# Designing a nanobody against human Galectin-12

The target is the galectin domain of human Galectin-12: YVTTIFGGLHAGKMVMLQGVVPLDAHRFQVDFQCGCSLCPRPDIAFHFNPRFHTTKPHVICNTLHGGRWQREARWPHLALRRGSSFLILFLFGNEEVKVSVNGQHFLHFRYRLPLSHVDTLGIFGDILVEAVGFL

The starting nanobody, numbered sequentially along its chain: ELQLVESGGGLVQAGGSLTVSCAASGRTSSILFYGWSRQAPGKERELVAGITDYGETIYADTVKGRFTISRDNAKNTLYLQMNSLKPEDTAMYYCAAMATRHRGEGEVYWGQGTQVTVSG

The two are predicted to dock like this:
């Protein structure tokens, strides 16, 4: 699932993702990208990557810049469950994005790339996307 | 189709309080989120408060502790109570709602806006 973010991103924007995590889910990712090129890969300002297929389910957040992953930020708890529906909100502030899951604050990630360069939302992996909204 | 109509805007002195409301009418099968966004002249529209269908509230850092969003389901009305208003809160305030229409696509509905002006 790939879509253009109309008007790009800026502080005060919110992205809403409704979906279902499959019973056999391994991992999925939500990428806030600078472009939609396949080769070279676009920069990814915010990579949000829940991982279920481990002894300790967790979330990895990172930035892809110039084709290279930067330092991982890891959250050792996962607010998402296999086989369950969810609502994720990405609230973009001046210095960081705040992520809530099912109405509860989950994590934050300070920007490493300019938010204004983000124009593309990519959603990949073990996820059933039901709705995406931009506010 | 869902329609949103804001009211309650006006002129208020700094430090004052104001409540804006949003009447929702029409039919949707599922509303996931209601929100208040604002846009000052020459600035981008920003979300200031939201409430989910679970009843969970979110607030922008710039209004947290001063603004309260609530919803009266019986009246299909969304409220934003604004306290300790500052001149920088001056903006057109828009009601928004996000509904599920079909798999993979959500719809966002906007009201026409109500002006809030805070004078120092």
């Amino acid at each position: 699932y790939v879509t253009t973010i109309f008007g790009g991103l800026h502080a005060g924007k919110m992205v809403m993702l409704q979906g279902v995590v499959p019973l056999d889910a391994h991992r999925f990712q939500v990428d806030f990208q600078c472009g939609c090129s396949l080769c070279p890969r676009p920069d990814i300002a915010f990579h949000f990557n829940p991982r279920f297929h481990t002894t300790k389910p967790h979330v990895i957040c990172n930035t892809l810049h110039g084709g290279r992953w930067q330092r991982e930020a890891r959250w050792p708890h996962l607010a998402l469950r296999r086989g369950s529906s969810f609502l994720i909100l990405f609230l973009f502030g001046n210095e960081e994005v705040k992520v809530s899951v099912n109405g509860q604050h989950f994590l934050h990630f300070r920007y490493r790339l300019p938010l204004s360069h983000v124009d593309t939302l990519g959603i990949f992996g073990d996820i059933l996307v039901e709705a995406v909204g931009f506010l | 189709e869902l329609q949103l109509v804001e009211s309650g805007g006006g002129l208020v002195q700094a430090g004052g309080s104001l409540t804006v409301s949003c009447a929702a009418s029409g039919r949707t099968s599922s509303i996931l989120f209601y929100g208040w966004s604002r846009q000052a002249p020459g600035k981008e529209r920003e979300l200031v408060a939201g409430i989910t269908d679970y009843g969970e509230t979110i607030y922008a850092d710039t209004v947290k502790g001063r603004f309260t969003i609530s919803r009266d389901n019986a009246k299909n009305t969304l409220y934003l109570q604004m306290n300790s208003l500052k001149p920088e809160d001056t903006a057109m305030y828009y009601c928004a709602a996000m509904a599920t229409r079909h798999r993979g696509e959500g719809e966002v509905y906007w009201g026409q806006g109500t002006q809030v002006t805070v004078s120092g």

All structures and binding outcomes here are computed predictions, not experimental measurements.

## Variant 1

Here's the takeaway for p.Tyr54Thr in CDR2 with p.Arg103Lys and p.Val108Phe in CDR3: predicted binding deteriorates. In the starting binder, Tyr54 rests against target Asn102, Arg103 grazes target Glu130, and Val108 packs on target Leu135. The variant cannot be placed reliably on the target, so contacts cannot tell us which mutation is responsible. The starting design remains the running best.

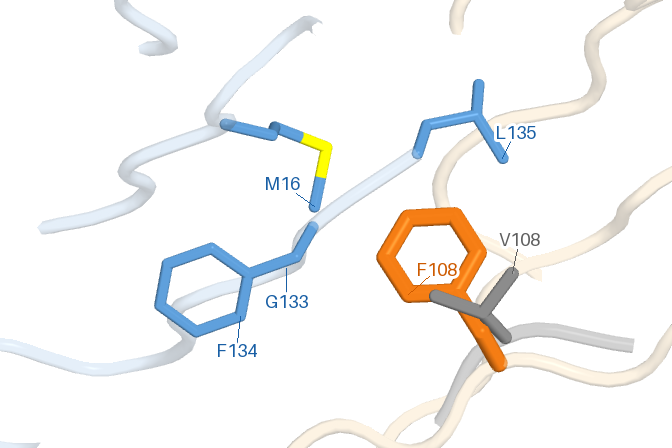
The p.Val108Phe site, with the old side chain gray, the new one orange, and target Met16, Gly133, Phe134 and Leu135 blue. These views use one predicted model apiece and draw its polar contacts as dashes; a bond that most other predictions lack is treated as absent in the text.

## Variant 2

With p.Tyr54Trp in CDR2 and p.Gly104Ser in CDR3 in place, predicted binding is about the same as for the running best. The larger ring keeps the contact with target Asn102 and also reaches Leu87. Serine retains glycine's backbone hydrogen bond to target Tyr1 and adds packing there. The extra contact brings no clear benefit, and neither mutation is kept.

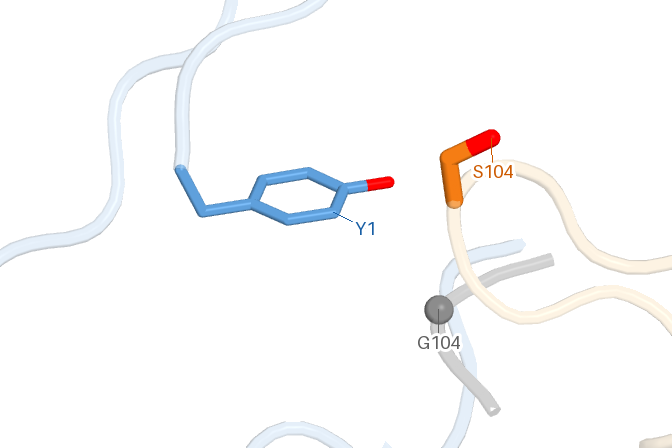
The p.Gly104Ser site beside target Tyr1, with the old binder laid onto the new pose.

## Variant 3

I'd call p.Met98Leu with p.Gly104Ile, both in CDR3, a winner for predicted binding, by a large margin. Leucine packs on target Met16 and Gly133, as methionine does. Binder Gly104 offers only a backbone hydrogen bond to target Tyr1, whereas isoleucine packs against target Tyr1, Glu130, Ala131 and Val132 and bonds backbone to backbone with Val132. Binder Glu105 also gains a hydrogen bond to target Thr3.

The branched hydrophobic side chain plausibly seats CDR3 along the target strand, although neither mutation is tested alone. Both enter the running best.

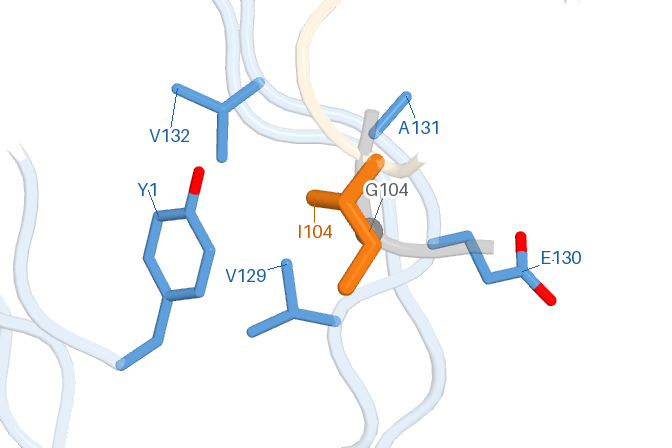
The p.Gly104Ile site among target Tyr1 and Val129 to Val132.

## Variant 4

For p.Leu32Tyr in CDR1 with p.Gly106Val in CDR3, predicted affinity is seemingly about that of the running best. Tyrosine extends leucine's contact with target Met16 to Gln18 and Ala131. Valine packs on target Gly133 but lacks glycine's backbone hydrogen bond with target Val132. Binder Ile104 loses some packing, and binder Glu105 loses its bond to target Thr3. Gains and losses may cancel, and the pair is dropped.

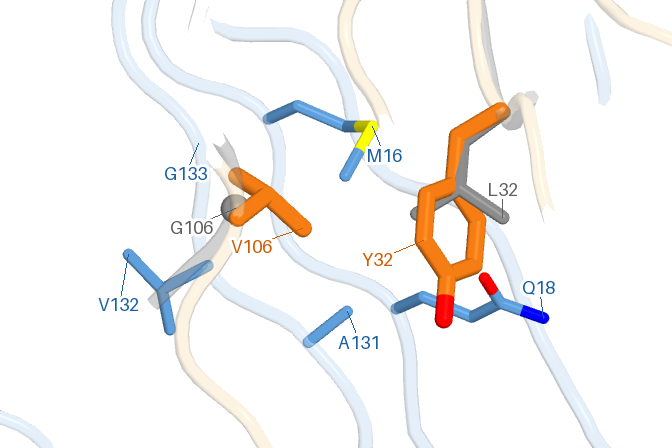
The p.Leu32Tyr and p.Gly106Val sites with target Met16, Gln18 and Ala131 to Gly133.

## Variant 5

Our calculations indicate that p.Leu98Asp with p.Gly106Tyr, both in CDR3, strongly disfavors complex formation. In the running best, Leu98 lies against target Met16 and Gly133, and Gly106 pairs with the backbone of target Val132. No trustworthy arrangement emerges for the variant. Burying a charge against methionine is generally costly, and tyrosine may crowd the strand, but both explanations are inferences. Neither mutation is kept.

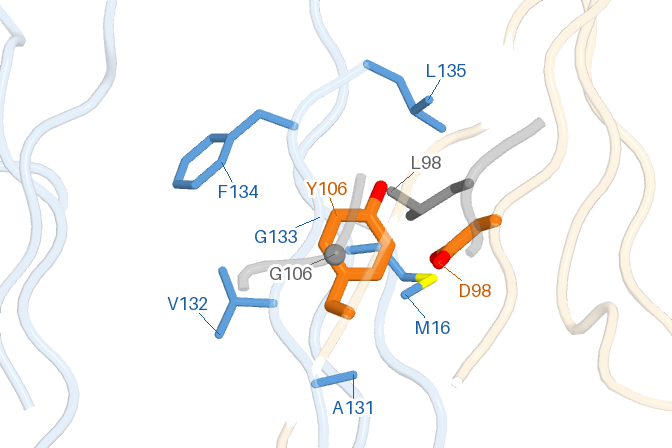
The p.Gly106Tyr and p.Leu98Asp sites with target Met16 and Ala131 to Leu135.

## Variant 6

My reading of the prediction is that p.Thr57His in CDR2 with p.Gly106Phe in CDR3 weakens binding. Threonine only brushes target Gly103, and histidine finds no lasting partner. Phenylalanine lies across target Ala131, Val132 and Gly133, but glycine's backbone bond to Val132 disappears, as does the one between binder Leu47 and target Gly12. Despite new contacts elsewhere, the ring may be shifting the binder out of position. The running best stands.

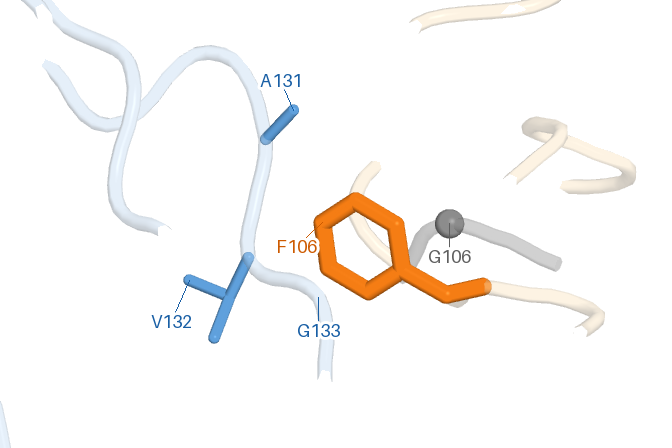
The p.Gly106Phe site beside target Ala131, Val132 and Gly133.

## Variant 7

Here's the takeaway for p.Thr52Leu and p.Tyr59Trp in CDR2: predicted binding holds steady. Leucine keeps threonine's contact with target Leu87 and adds Leu89, while binder Phe33 loses its own contact with that residue. Tryptophan, like tyrosine, scarcely reaches target Leu91. Packing on this hydrophobic patch seems mostly redistributed, and neither mutation is carried forward.

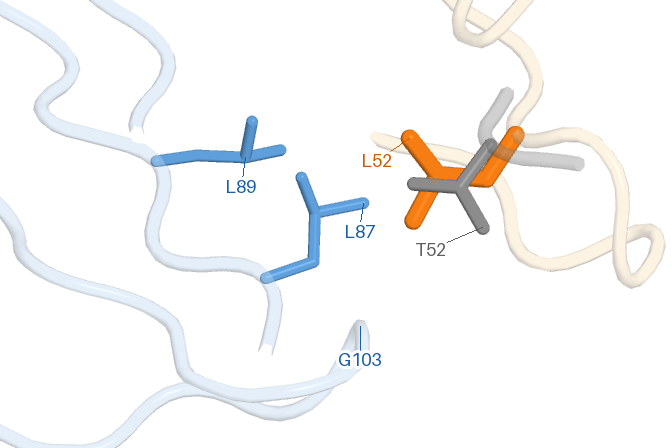
The p.Thr52Leu site with target Leu87, Leu89 and Gly103.

## Variant 8

With p.Glu105Pro and p.Val108Pro in CDR3, modelled binding is about the same as for the running best. Binder Pro105 trades glutamate's hydrogen bond to target Thr3 for packing on Thr3, Val132 and Phe134. Binder Pro108 gives up valine's contact with target Leu135 and only skims Phe134. New hydrogen bonds elsewhere may offset packing lost by binder Ile104. The prolines are not retained.

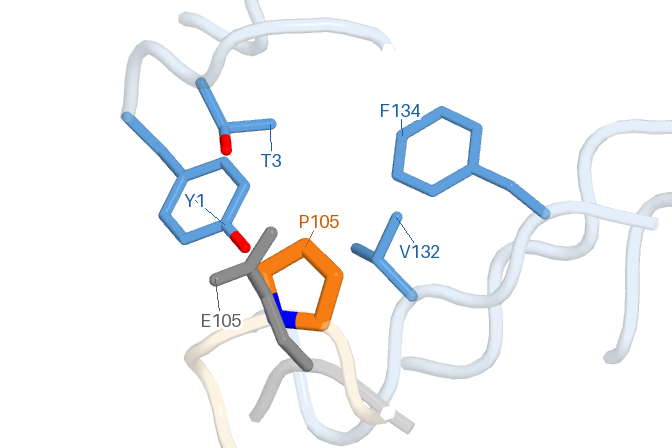
The p.Glu105Pro site with target Tyr1, Thr3, Val132 and Phe134.

## Variant 9

I'd call p.Glu56Asn and p.Tyr59Leu in CDR2 with p.Ala96Ile in CDR3 a heavy loser for predicted binding. Beforehand, the glutamate sits against target Asn102 and Gly103, the tyrosine grazes target Leu91, and the alanine meets target Leu135. The variant has no dependable docked structure. Isoleucine might be too bulky for alanine's place, but the cause cannot be isolated. All three are discarded.

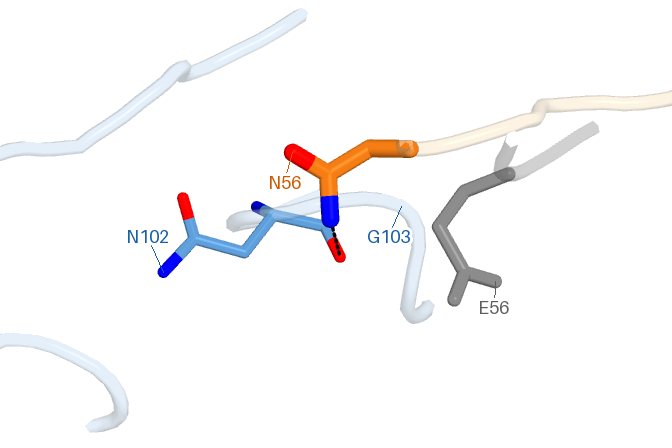
The p.Glu56Asn site beside target Asn102 and Gly103.

## Variant 10

For p.Tyr54Ser in CDR2 with p.Glu105Gln in CDR3, computed affinity is seemingly higher than that of the running best. Neither residue at binder position 54 holds a stable target contact, and glutamine preserves glutamate's hydrogen bond to target Thr3. Binder Ile104 even loses its packing on target Glu130. Removing a negative charge may help, but the contacts do not explain the gain. Both mutations join the running best.

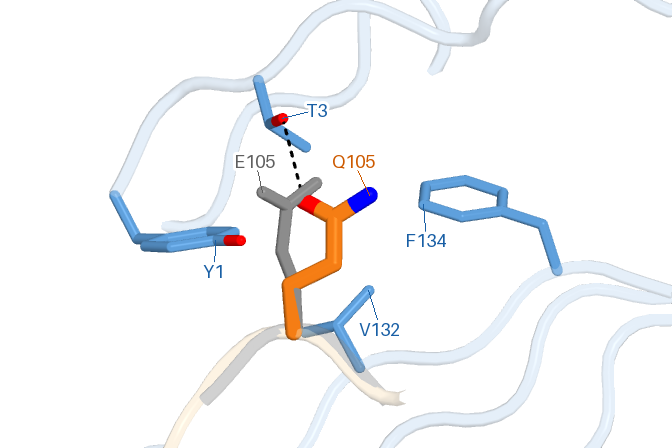
The p.Glu105Gln site with target Tyr1, Thr3, Val132 and Phe134.

## Variant 11

Our calculations indicate that p.Ile58Trp in CDR2 with p.Ala96Phe in CDR3 strongly disfavors complex formation. Isoleucine contacts target Leu89, while tryptophan also covers target Leu91, Ser100 and Gly103 and hydrogen-bonds to Ser100. Phenylalanine presses on target Leu135, which alanine only grazes here. However, binder Phe33 shifts from target Met14 and Leu89 to Met16 and Leu87. The added bulk may disrupt an existing fit, and the pair is dropped.

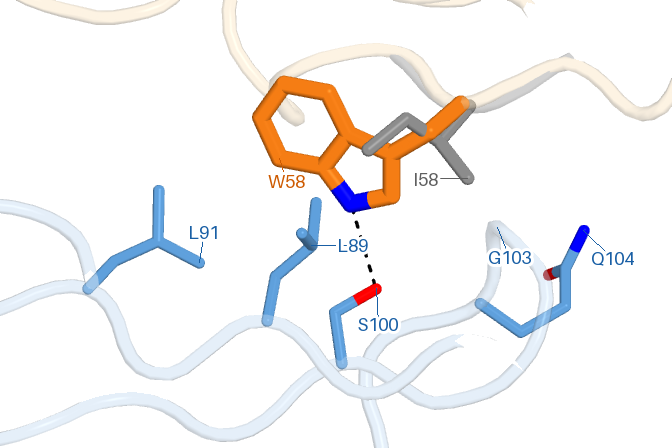
The p.Ile58Trp site with target Leu89, Leu91, Ser100 and Gly103, the old binder overlaid on the new pose.

## Variant 12

My guess from the modelling is that p.Glu56Tyr in CDR2 with p.Val108Pro in CDR3 leaves binding essentially unchanged. Where glutamate meets target Asn102 and Gly103, tyrosine meets Leu89, Ser100, Gly103 and Gln104. Proline reduces valine's packing on target Leu135 to a light touch there and at Phe134. One change could be masking the other, and the running best stays as it is.

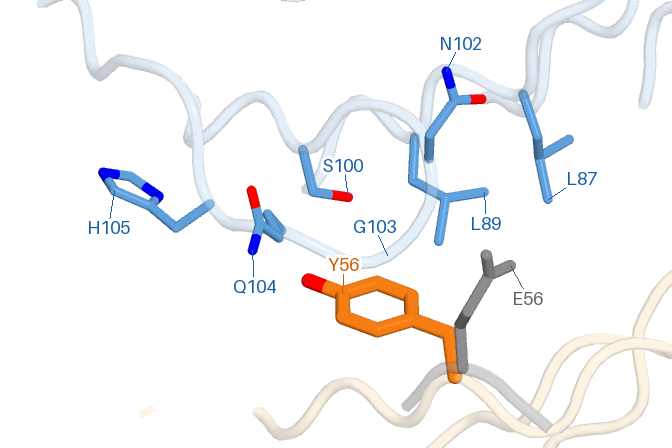
The p.Glu56Tyr site with target Leu89, Ser100, Asn102, Gly103 and Gln104.

## Variant 13

Here's the takeaway for p.Glu56Tyr in CDR2 with p.Thr100Lys and p.Arg103Gly in CDR3: predicted binding improves slightly. This time tyrosine keeps glutamate's contacts with target Asn102 and Gly103. Threonine has no consistent partner, whereas the longer lysine donates a hydrogen bond to the backbone of target Glu130. Glycine, like arginine, hardly touches that residue. The new bond is a plausible contributor, though not an isolated one. All three mutations are carried forward.

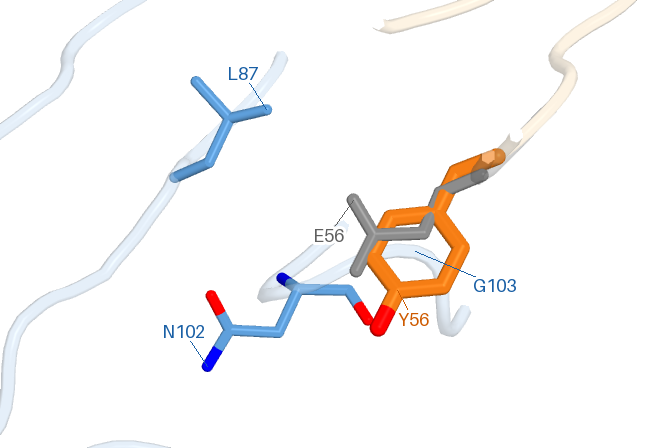
The p.Glu56Tyr site with target Leu87, Asn102 and Gly103.

## Variant 14

With p.Phe33Ile in CDR1 and p.Lys100His in CDR3 in place, expected binding is about the same as for the running best. Phenylalanine spans target Met14, Leu89 and Leu135, but the smaller isoleucine reaches only Met14. Histidine loses lysine's bond to target Glu130. Other residues may compensate: binder Leu47 reaches target Leu135, and binder Tyr56 engages target Leu89 and Ser100. Neither mutation is kept.

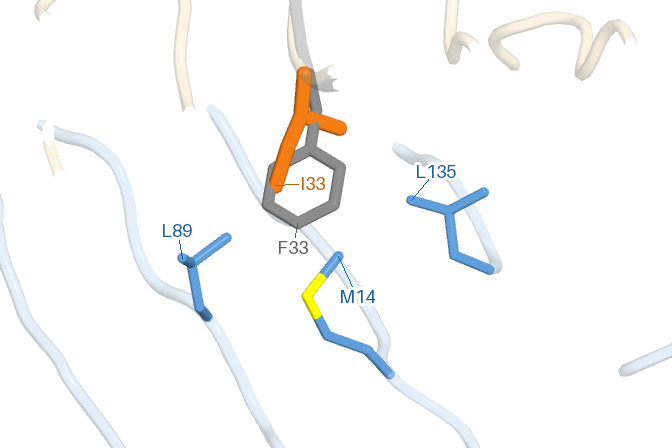
The p.Phe33Ile site with target Met14, Leu89 and Leu135.

## Variant 15

I'd call p.Ser54Ala in CDR2 with p.Gly106Ala in CDR3 a winner for predicted binding. Binder position 54 still has no regular partner. Binder Ala106 preserves glycine's backbone hydrogen bond with target Val132. Nearby, binder Gln105 gains packing on target Phe134, while binder Val108 leaves target Leu135. A methyl group may restrain the loop without crowding the strand, although either mutation could contribute. This variant becomes the running best.

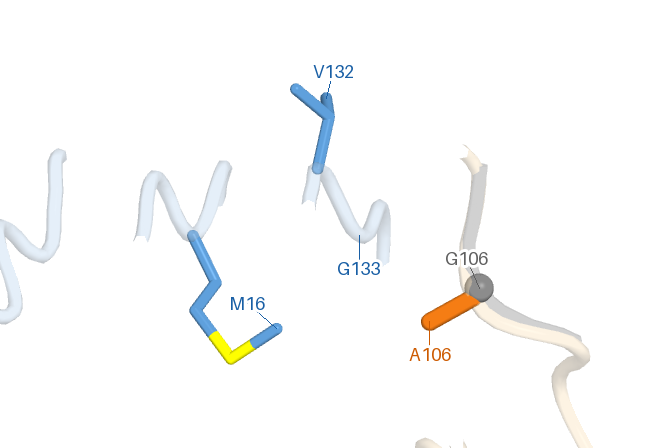
The p.Gly106Ala site with target Met16, Val132 and Gly133.

## Variant 16

For p.Leu98Ser with p.Ala106His, both in CDR3, predicted affinity is seemingly far lower than that of the running best. Leucine covers target Met16, Gly133 and Leu135, a surface that the small, polar serine barely reaches. Histidine adds packing and hydrogen-bonds to the backbone of target Val132 and Gly133, but alanine's backbone-to-backbone pairing is gone. Losing that pairing and the hydrophobic cover probably outweighs the additions. Both mutations are dropped.

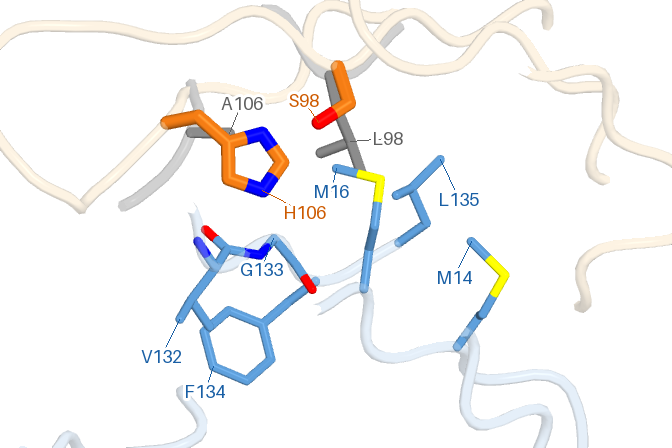
The p.Ala106His and p.Leu98Ser sites with target Met14, Met16 and Val132 to Leu135.

## Variant 17

Our calculations indicate that p.Phe33Met in CDR1 with p.Thr52Tyr and p.Tyr56Asn in CDR2 is roughly neutral toward complex formation. Flexible methionine keeps phenylalanine's hydrophobic partners and adds target Met16. Binder Tyr52 extends from target Leu87 to Leu89 and Gly103, while binder Asn56 keeps target Gly103 but loses Asn102. The patch apparently accepts alternative packing, and the running best is unchanged.

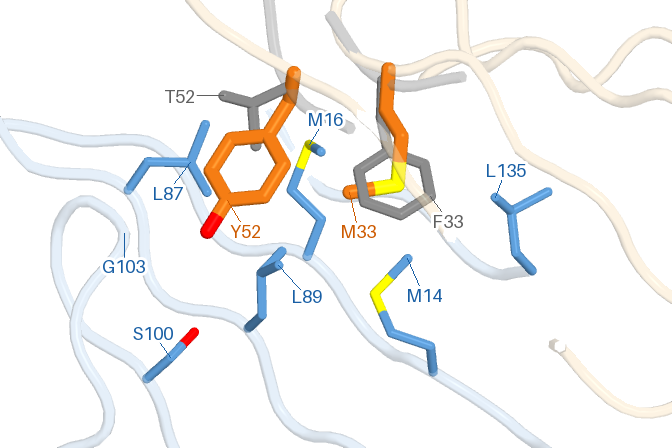
The p.Phe33Met and p.Thr52Tyr sites with target Met14, Met16, Leu87, Leu89, Gly103 and Leu135.

## Variant 18

My reading of the prediction is that p.Tyr56Leu in CDR2 with p.Ile104Tyr in CDR3 weakens binding. Leucine retains the contacts with target Asn102 and Gly103. Binder Tyr104 keeps the contact with target Tyr1 and the backbone bond with Val132, but exchanges packing on target Ala131 and Val132 for Val129. A flat ring may fit this site less well than a branched chain. Neither mutation is retained.

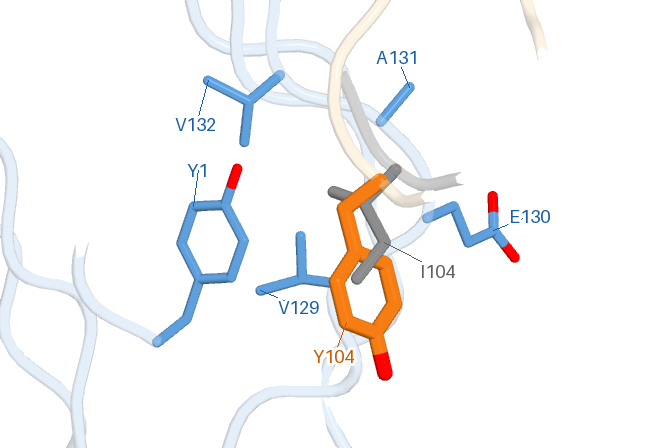
The p.Ile104Tyr site among target Tyr1 and Val129 to Val132.

## Variant 19

Here's the takeaway for p.Leu32Ser in CDR1 with p.Ile104Trp in CDR3: predicted binding deteriorates. Serine keeps leucine's contact with target Met16 and adds a hydrogen bond to Gln18. Tryptophan still meets target Tyr1 and pairs with the Val132 backbone, but loses isoleucine's packing on Ala131 and Val132. The parallel with tyrosine suggests that this packing matters, although both variants carry a second mutation. The running best stands.

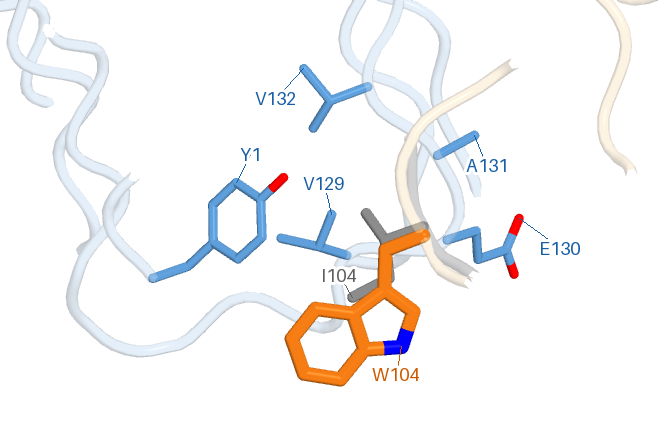
The p.Ile104Trp site among target Tyr1 and Val129 to Val132.

## The final design

The overall best is variant 15: ELQLVESGGGLVQAGGSLTVSCAASGRTSSILFYGWSRQAPGKERELVAGITDAGYTIYADTVKGRFTISRDNAKNTLYLQMNSLKPEDTAMYYCAALAKRHGIQAEVYWGQGTQVTVSG

Relative to the start, it carries p.Tyr54Ala, p.Glu56Tyr, p.Met98Leu, p.Thr100Lys, p.Arg103Gly, p.Gly104Ile, p.Glu105Gln and p.Gly106Ala. Its predicted binding is far better, and its interface is modelled with confidence.

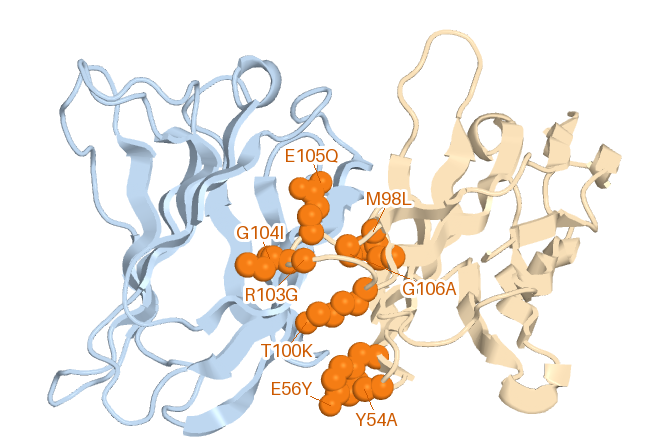
The final complex, with the target pale blue, the binder pale orange, and side chains that differ from the start as orange spheres.

## What this target wants from a binder

The predictions favor a CDR3 that lies along the target strand from Glu130 to Leu135, with binder positions 104 and 106 bonding backbone to backbone with target Val132. They favor branched, aliphatic isoleucine at 104, small alanine at 106, and hydrophobic leucine at 98 over target Met16, Gly133 and Leu135. Neutral glutamine at binder position 105 and a lysine at 100 that reaches the target backbone also accompany gains.

Around this core, binder Phe33, Thr52 and Ile58 cover the target's hydrophobic Met14, Leu87 and Leu89, and binder Tyr56 rests on the target loop at Asn102 and Gly103. Binder position 33 accepts other hydrophobic side chains, and 52 and 56 tolerate some variety. The framework, never mutated here, contributes Leu47 bonding to target Gly12, Asp61 forming a salt bridge with target Lys98, and Trp110 packing on target Leu135.

The predictions disfavor binders with aromatic rings at 104 or 106, a small polar or charged residue at 98, or added bulk at 96 and perhaps 58. Because the mutations always come in groups, these preferences remain inferences. Added contact tends to bring no predicted benefit when it displaces existing packing or backbone pairing.